Design review: a nanobody against an acyl carrier protein

The most distinctive residue of this site is the serine of the Asp-Ser-Leu motif, where acyl carrier proteins carry their phosphopantetheine arm. The target here was an acyl carrier protein from Sphingomonadales, and the binder was a nanobody. All structures and binding outcomes below were computed, and none was measured.

Target sequence: MGRLSEAEVEDTVRAVLRDVLAISEDRMAAFGDETELFGALPEFDSLAVAGVLTELEDRLGILIEDDEVDGDMLATFGALTRFAVARVGV

Starting nanobody: QVQLVETGGGLVQAGGSLRLSCAASGSTSSIILMGWFRQAPGKEREFVATILRKDGFTYYADSVKGRFTISRDNGKNMVYLQMHSLKPEDTAIYYCAANTLRGGSSGDSSRYWGQGTQVTVSS

Predicted structure:
Amino acid sequence: MGRLSEAEVEDTVRAVLRDVLAISEDRMAAFGDETELFGALPEFDSLAVAGVLTELEDRLGILIEDDEVDGDMLATFGALTRFAVARVGV
Amino acid sequence: QVQLVETGGGLVQAGGSLRLSCAASGSTSSIILMGWFRQAPGKEREFVATILRKDGFTYYADSVKGRFTISRDNGKNMVYLQMHSLKPEDTAIYYCAANTLRGGSSGDSSRYWGQGTQVTVSS
Repeated sequence: MGRLSEAEVEDTVRAVLRDVLAISEDRMAAFGDETELFGALPEFDSLAVAGVLTELEDRLGILIEDDEVDGDMLATFGALTRFAVARVGV
Repeated sequence: QVQLVETGGGLVQAGGSLRLSCAASGSTSSIILMGWFRQAPGKEREFVATILRKDGFTYYADSVKGRFTISRDNGKNMVYLQMHSLKPEDTAIYYCAANTLRGGSSGDSSRYWGQGTQVTVSS
């Protein structure tokens, strides 16, 4: 009963991006699997990476190891969500 | 604790090239990305380039794309900025920066800066 669904994890990732990056609700609603993030989204710059990831840890109750942070997991909204889903399921 | 030391700055003619180096020491295994920023007189510090530690993904400011290349040597904890086609507008103090995923428990910063190295491009 304590497991988050994939939809609940996705909702949390969306909320973290909205809150940390100060992106409007309208823009966040348009994010999908292929929406590019790090390297493409101006708000998601090198200064924001640590803030987004630590907030995900806090809200999802997961741990992200330093050596897990790469361009693949930061590339798109879908990639970041799948990364988070994989850690919540453990 | 991470310490960063830049080298390679200097005076160069417009159109010339220069390579900056940044040596990281201390808790370097905790670094998730490194990069370069610059600050011209009277202007705010601006982003130049970033490279991720694990896979080497790179990202550049539009003003330097095609002219600057960031690279790394993780074995030596070094990051480089190769600059080509330099313009007077590139004149600035260049700062190496590194981020860790987590700051220290007492509110330590998760971002570290070097002391900067001056790059001057004459016309």

Numbering runs sequentially along each chain and follows no antibody scheme. The target's serine, Ser46, begins a helical face bearing Leu47, Val49, Ala50 and Leu53. Beside it lie Phe38 and an acidic stretch from Glu65 to Asp72. Each trial altered the working design, meaning the best one up to that point. Changes always refer to the binder.

Trial 1. Leu101Ala shortened a CDR3 residue that rested against the target's Leu53 and Ile64. The predicted grip on the target loosened. The variant could not be placed on the target with confidence, probably because a methyl group cannot cover that hydrophobic patch. The starting design was kept.

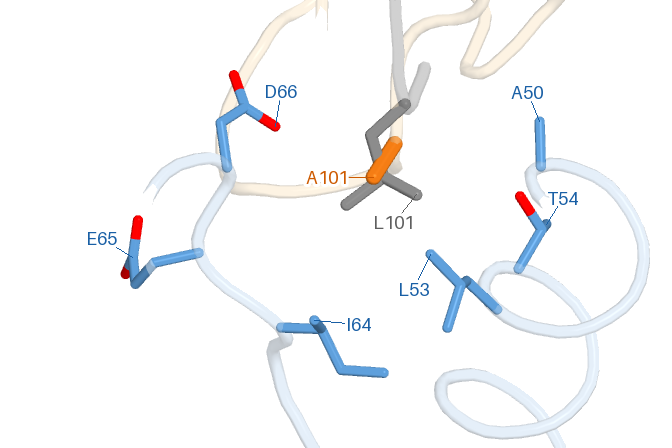
Leu101Ala near the target's Leu53 and Ile64, with the old side chain gray, the new one orange and target residues blue. Dashes in these pictures mark polar contacts in a single prediction; only those that persist from model to model count as bonds in the text.

Trial 2. Asp55Lys reversed a CDR2 charge that lay against the target's like-charged Asp70 and hydrogen-bonded to the Gly71 backbone. The variant's modelled hold was much weaker, and the change was dropped. No reliable binding arrangement emerged. The backbone bond may have mattered more than the repulsion, since a lysine side chain cannot accept a hydrogen bond.

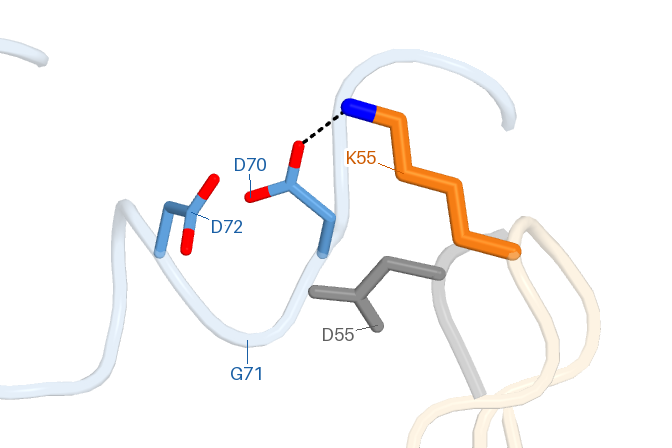
Asp55Lys beside the target's Asp70, Gly71 and Asp72.

Trial 3. Asn99Val replaced a polar residue at the base of CDR3 that only grazed the target's Ser46. The way I read the prediction, it was a large gain for binding, and it entered the working design. Valine lightly touched Ser46, Leu47 and Ala50. The binder's Trp113 and Arg111 made new contacts with Leu47, and its Thr50 reached Phe38. A small nonpolar side chain probably let the binder settle better around Leu47.

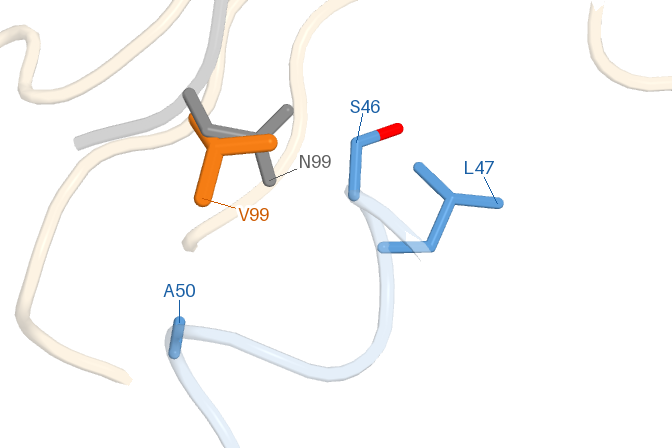
Asn99Val facing the target's Ser46, Leu47 and Ala50.

Trial 4. Leu52Thr put a smaller, polar residue where CDR2 leaned on the target's Phe38 and Asp70. For the target, this was computed to be unfavorable, and leucine stayed. Threonine only brushed those residues and Gly71, suggesting that it was too small to fill the space.

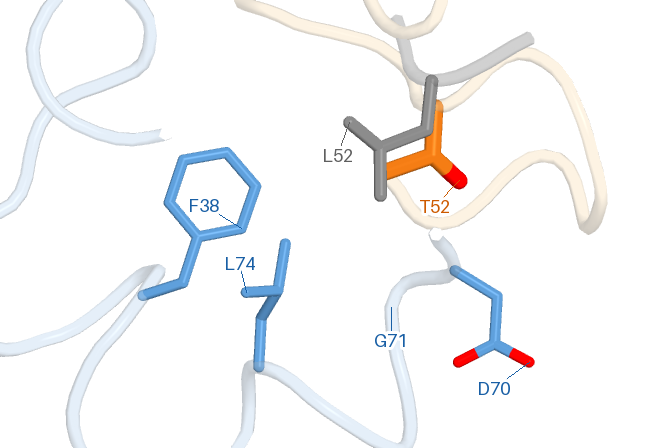
Leu52Thr among the target's Phe38, Asp70, Gly71 and Leu74.

Trial 5. Ser30Val + Leu101Val changed a CDR1 residue skimming the target's Asp66 and the leucine on Leu53 and Ile64. The variant was expected to bind less tightly than the working design and was set aside. Val30 remained marginal, while Val101 left the hydrophobic patch for Asp66. That shift is the likelier cause, though the changes were not separated.

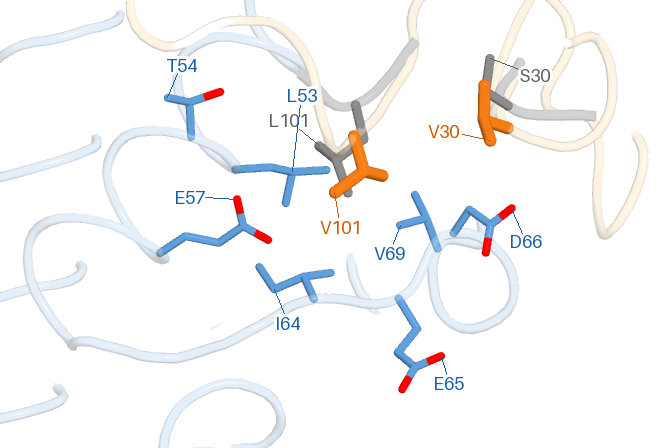
Ser30Val + Leu101Val with the target's Leu53, Ile64 and Asp66.

Trial 6. Leu101Ile moved the branch point of the side chain covering the target's Leu53 and Ile64. With it in place, predicted binding was weaker than for the working design, so leucine was retained. Isoleucine kept both partners, and the binder's Lys54 even gained a salt bridge to Asp70. The contacts do not explain the loss, though shape may matter here.

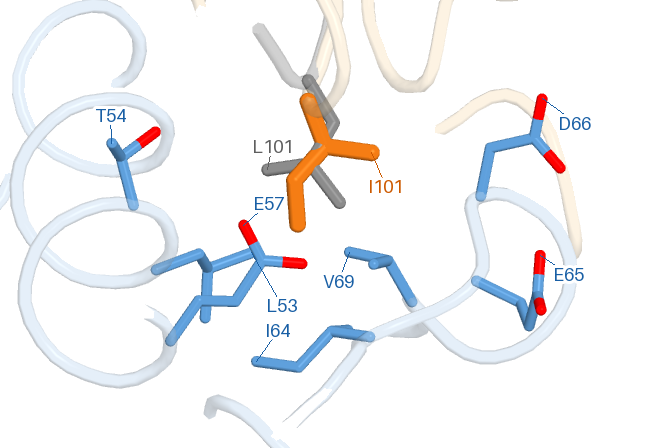
Leu101Ile against the target's Leu53 and Ile64.

Trial 7. Ser30Lys + Ile32Leu + Asp55Arg + Val99Leu altered residues near the target's Asp66 (Ser30), on Asp66 and Val69 (Ile32), at Asp70 and Gly71 (Asp55), and by the Ser46 helix (Val99). The computed grip loosened sharply, and all were discarded. The complex had no dependable structure. Trial 2 makes position 55 a suspect, but the others may have contributed.

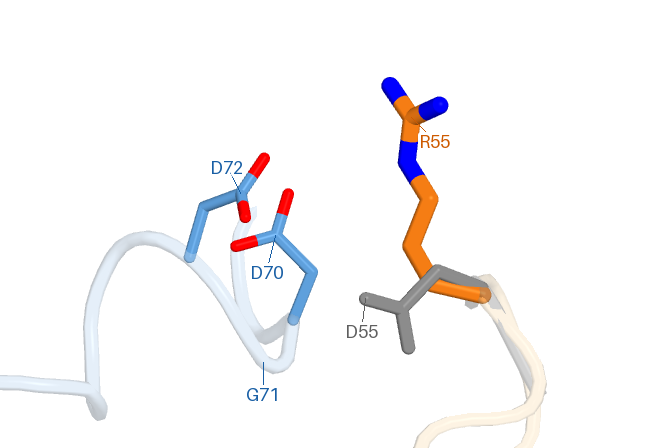
Asp55Arg, laid onto the earlier design's pose, beside the target's Asp70, Gly71 and Asp72.

Trial 8. Leu101His brought a polar ring to the position over the target's Leu53 and Ile64. The predicted hold was weaker, and the change was not kept. Histidine stayed on Leu53 and hydrogen-bonded to Glu57, but lost Ile64. The polar bond apparently did not make up for leucine's nonpolar fit.

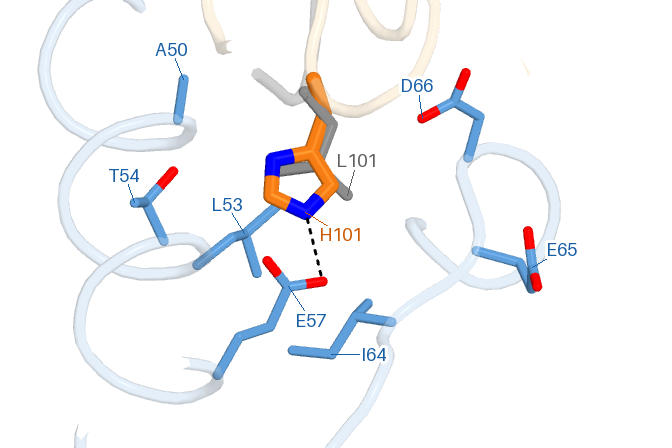
Leu101His near the target's Leu53, Glu57 and Ile64.

Trial 9. Leu33Ala + Thr50Leu + Leu52Phe + Ser110Ile changed residues touching the target's Ser46 and Val49 (CDR1 Leu33), Phe38 and Ser46 (CDR2 Thr50), Phe38 and Asp70 (Leu52) and, faintly, Ala50 (CDR3 Ser110). As I see it, the set was a predicted loss, and it went no further. Phe52 added Gly71 and Leu74, and Ile110 met Leu47, but Ala33 and Leu50 both left Ser46, and the binder's Arg111 left Leu47. Gains along the loop may have come at the helix's expense.

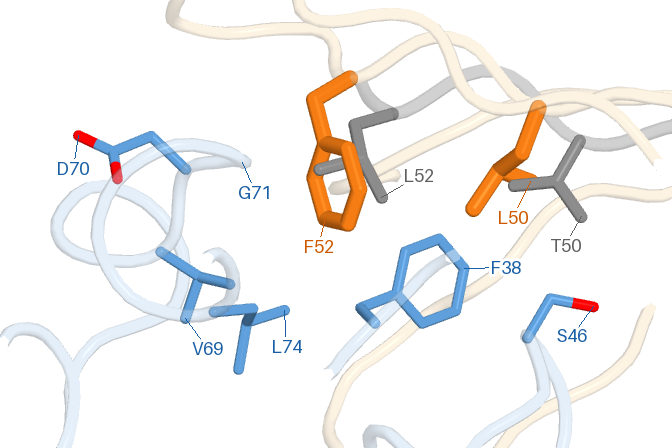
Leu52Phe and Thr50Leu with the target's Phe38, Ser46, Asp70 and Leu74.

Trial 10. Val99Phe + Leu101Lys enlarged the residue grazing the target's Ser46, Leu47 and Ala50 and put a charge in place of the leucine on Leu53 and Ile64. The pair was modelled as strongly unfavorable and was rejected. Phe99 pressed against the helix, and the binder's Arg111 lost its bond to the Leu47 backbone. Lys101 formed a salt bridge with Glu57 but left Leu53. Either crowding or the uncovered patch could have been responsible.

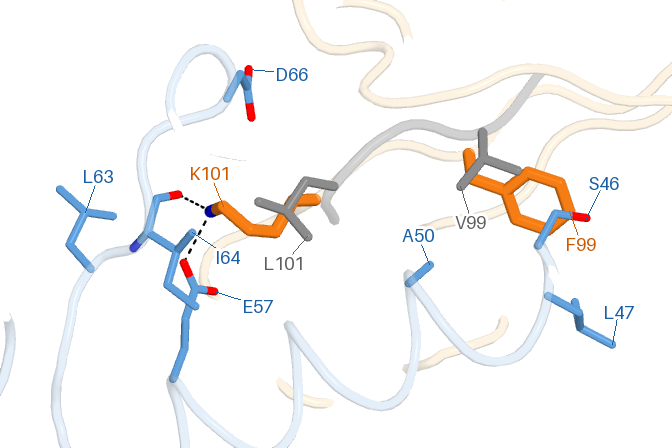
Val99Phe + Leu101Lys with the target's Ser46, Leu47, Ala50, Glu57 and Ile64.

Trial 11. Thr50Leu, now alone, replaced the threonine against the target's Phe38 and Ser46. The variant was expected to bind far less tightly than the working design, so threonine remained. Leucine touched the same residues, leaving the contacts uninformative. Extra bulk or the missing hydroxyl beside Ser46 are plausible reasons.

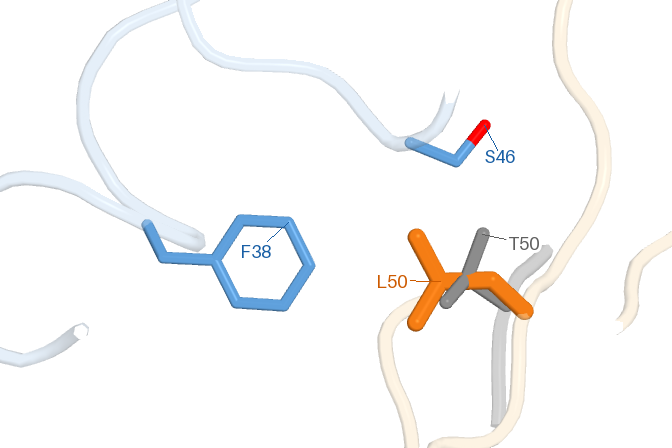
Thr50Leu beside the target's Phe38 and Ser46.

Trial 12. Leu52Ile + Asp55Asn + Thr100Val + Arg111Tyr altered the CDR2 residues at the target's Phe38, Asp70 and Gly71, a CDR3 threonine skimming Ala50, and the CDR3 arginine on Leu47. With these in place, computed binding was weaker, and none was adopted. Ile52 lost Phe38, while Asn55 and Tyr111 lost their backbone bonds to Gly71 and Leu47, respectively. Removing the like charge beside Asp70 did not rescue the set, but no single change can be blamed.

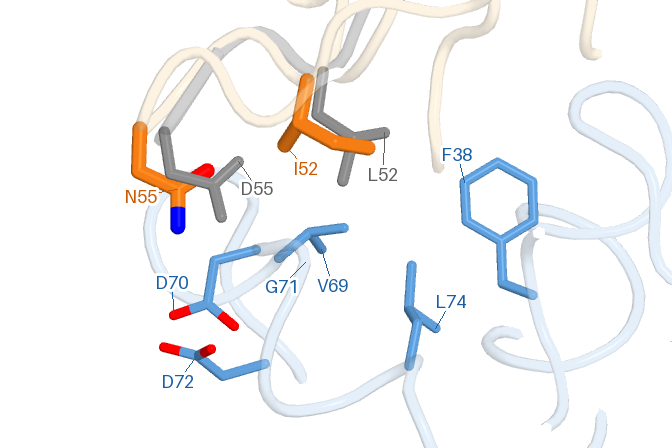
Leu52Ile and Asp55Asn near the target's Phe38, Asp70 and Gly71.

Trial 13. Thr100Ile made the residue skimming the target's Ala50 larger and nonpolar. The predicted grip stayed about as it was, as the working design did. Isoleucine also only grazed Ala50, so this side chain probably contributes little to the interface.

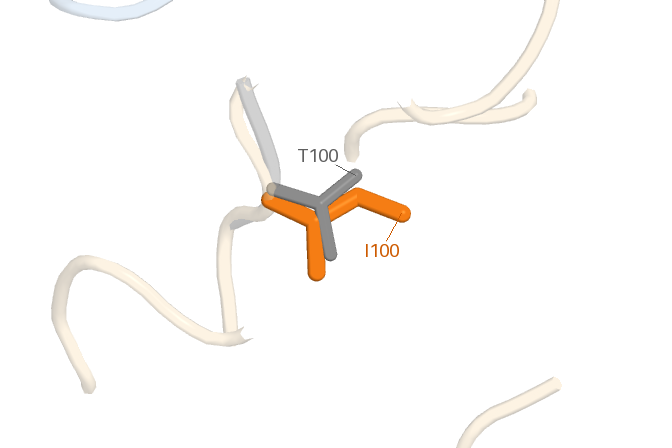
Thr100Ile, with no target residue close enough to be drawn.

Trial 14. Gly103Pro + Ser106Gly + Asp108Asn + Ser110Thr changed three CDR3 residues with no steady target contact and the serine that brushed Ala50. The modelled hold was stronger, and all were carried forward. Thr110 now sat against Ala50, and the binder's Leu101 added Asp66. Proline may have stiffened the loop, and losing a negative charge may suit an acidic target, but the credit belongs to the set.

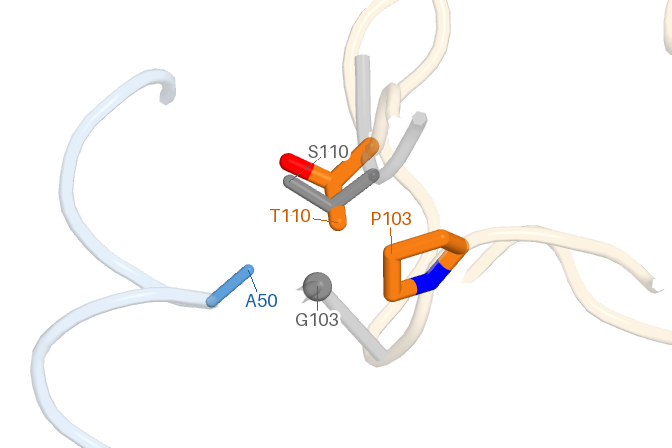
Ser110Thr and Gly103Pro with the target's Ala50.

Trial 15. Ile32Arg + Asp55His replaced the CDR1 residue on the target's Asp66 and Val69 and the aspartate bonded to Gly71. I read the prediction as a large loss, and the pair was dropped. The binder's position on the target was uncertain, as in trials 2 and 7, which also put larger residues at position 55. Losing isoleucine from Val69 may have added to the damage.

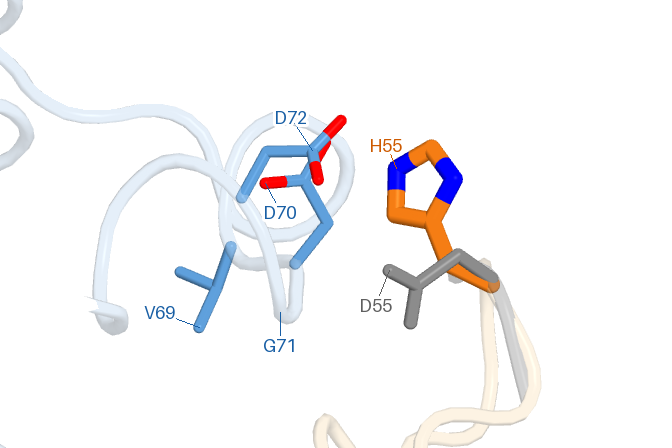
Asp55His, laid onto the earlier design's pose, by the target's Val69, Asp70, Gly71 and Asp72.

Trial 16. Arg111Ala removed a side chain that lay on the target's Leu47 and hydrogen-bonded to its backbone. It had essentially no computed effect on binding and was not adopted. Alanine kept only a faint touch on Leu47, so the arginine's contacts appear to have been worth little.

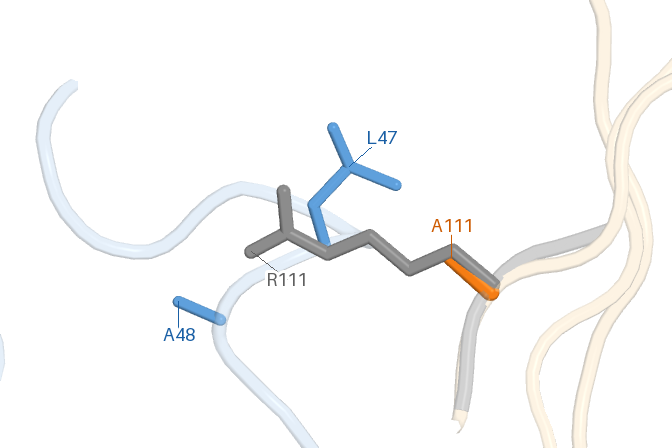
Arg111Ala near the target's Leu47 and Ala48.

Trial 17. Leu52Ile + Arg111Ala paired the same truncation at the target's Leu47 with an isomer of the leucine on Phe38 and Asp70. The variant was expected to bind about as well as the working design, which stood. Ile52 kept both partners, suggesting that either medium aliphatic side chain fits there.

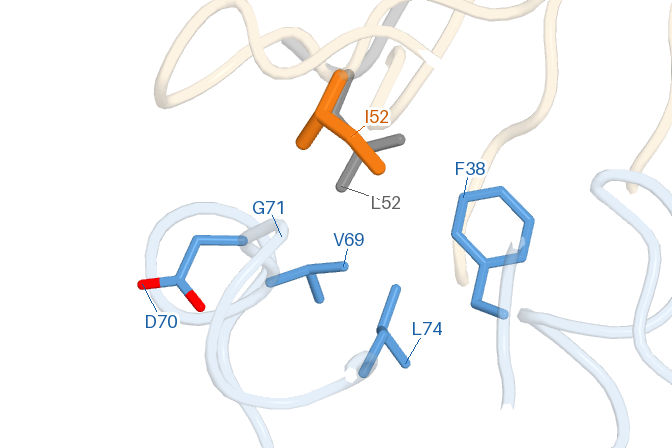
Leu52Ile among the target's Phe38, Asp70 and Leu74.

Trial 18. Leu33Phe enlarged the CDR1 residue against the target's Ser46 and Val49. With it in place, predicted binding was weaker, and leucine stayed. The ring reached Phe38 and Leu74 as well, but the binder's Thr50 lost a hydrogen bond it had been making to Ser46. The added bulk probably disturbed the fit around the serine.

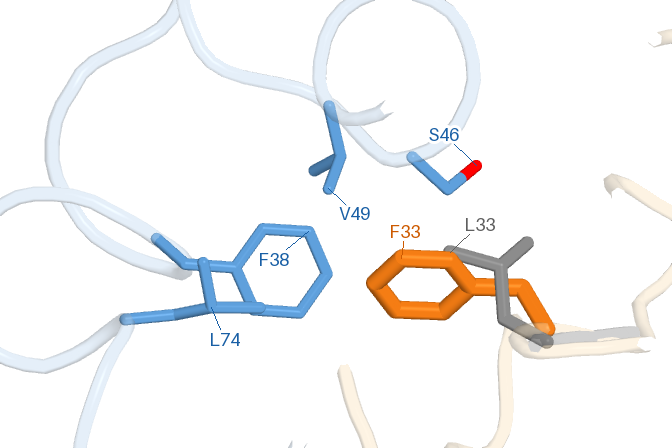
Leu33Phe with the target's Phe38, Ser46, Val49 and Leu74.

Trial 19. Phe57Ser + Gly104Thr removed a CDR2 ring lying on the target's Phe38 and Gly71 and changed a CDR3 glycine with no steady contact. The computed grip tightened, and both were kept. Ser57 only brushed Gly71, Thr104 stayed clear of the target, and the binder's Thr50 and Leu52 left Phe38. These contacts do not explain the gain, which might reflect eased crowding or a steadier CDR3.

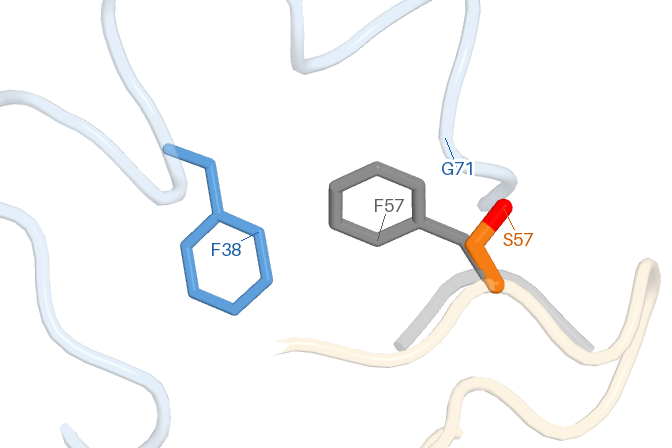
Phe57Ser beside the target's Phe38 and Gly71.

The design from trial 19 was the best overall. It carried Phe57Ser + Asn99Val + Gly103Pro + Gly104Thr + Ser106Gly + Asp108Asn + Ser110Thr, had a confidently modelled interface, and was predicted to bind far better than the start.

Final nanobody: QVQLVETGGGLVQAGGSLRLSCAASGSTSSIILMGWFRQAPGKEREFVATILRKDGSTYYADSVKGRFTISRDNGKNMVYLQMHSLKPEDTAIYYCAAVTLRPTSGGNSTRYWGQGTQVTVSS

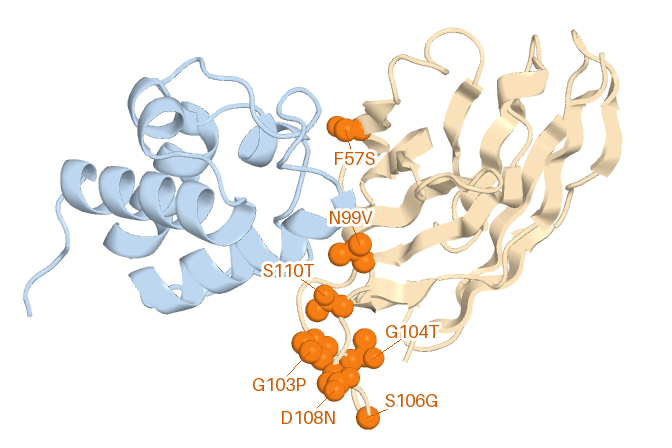
The final complex, with the target pale blue, the binder pale orange and side chains that differ from the start as orange spheres.

Along the target's helix, the predictions favor a close fit from modest side chains. Ser46 was best met by the binder's Leu33 and hydrogen-bonding Thr50, and enlarging either was unfavorable. Valine at binder position 99 gave the only large gain from a single change, with the framework's Phe37 and Trp113 against the target's Leu47 in the final design. The target's Leu53 and Ile64 favored leucine at position 101 over every substitute tried.

Along the acidic stretch, the predictions favor Asp55 bonded to the target's Gly71 backbone, despite the nearby Asp70, and leucine or isoleucine at position 52. The binder's Ile32 on Val69, Lys54 on Asp70 and Arg102 paired with Glu57 also lined the final interface, though none was tested alone. Positions 100 and 111 tolerated change, and position 57 did not need its ring. The predictions argue against larger or basic residues at position 55, added bulk around Ser46, and trading nonpolar cover of Leu53 and Ile64 for polar bonds.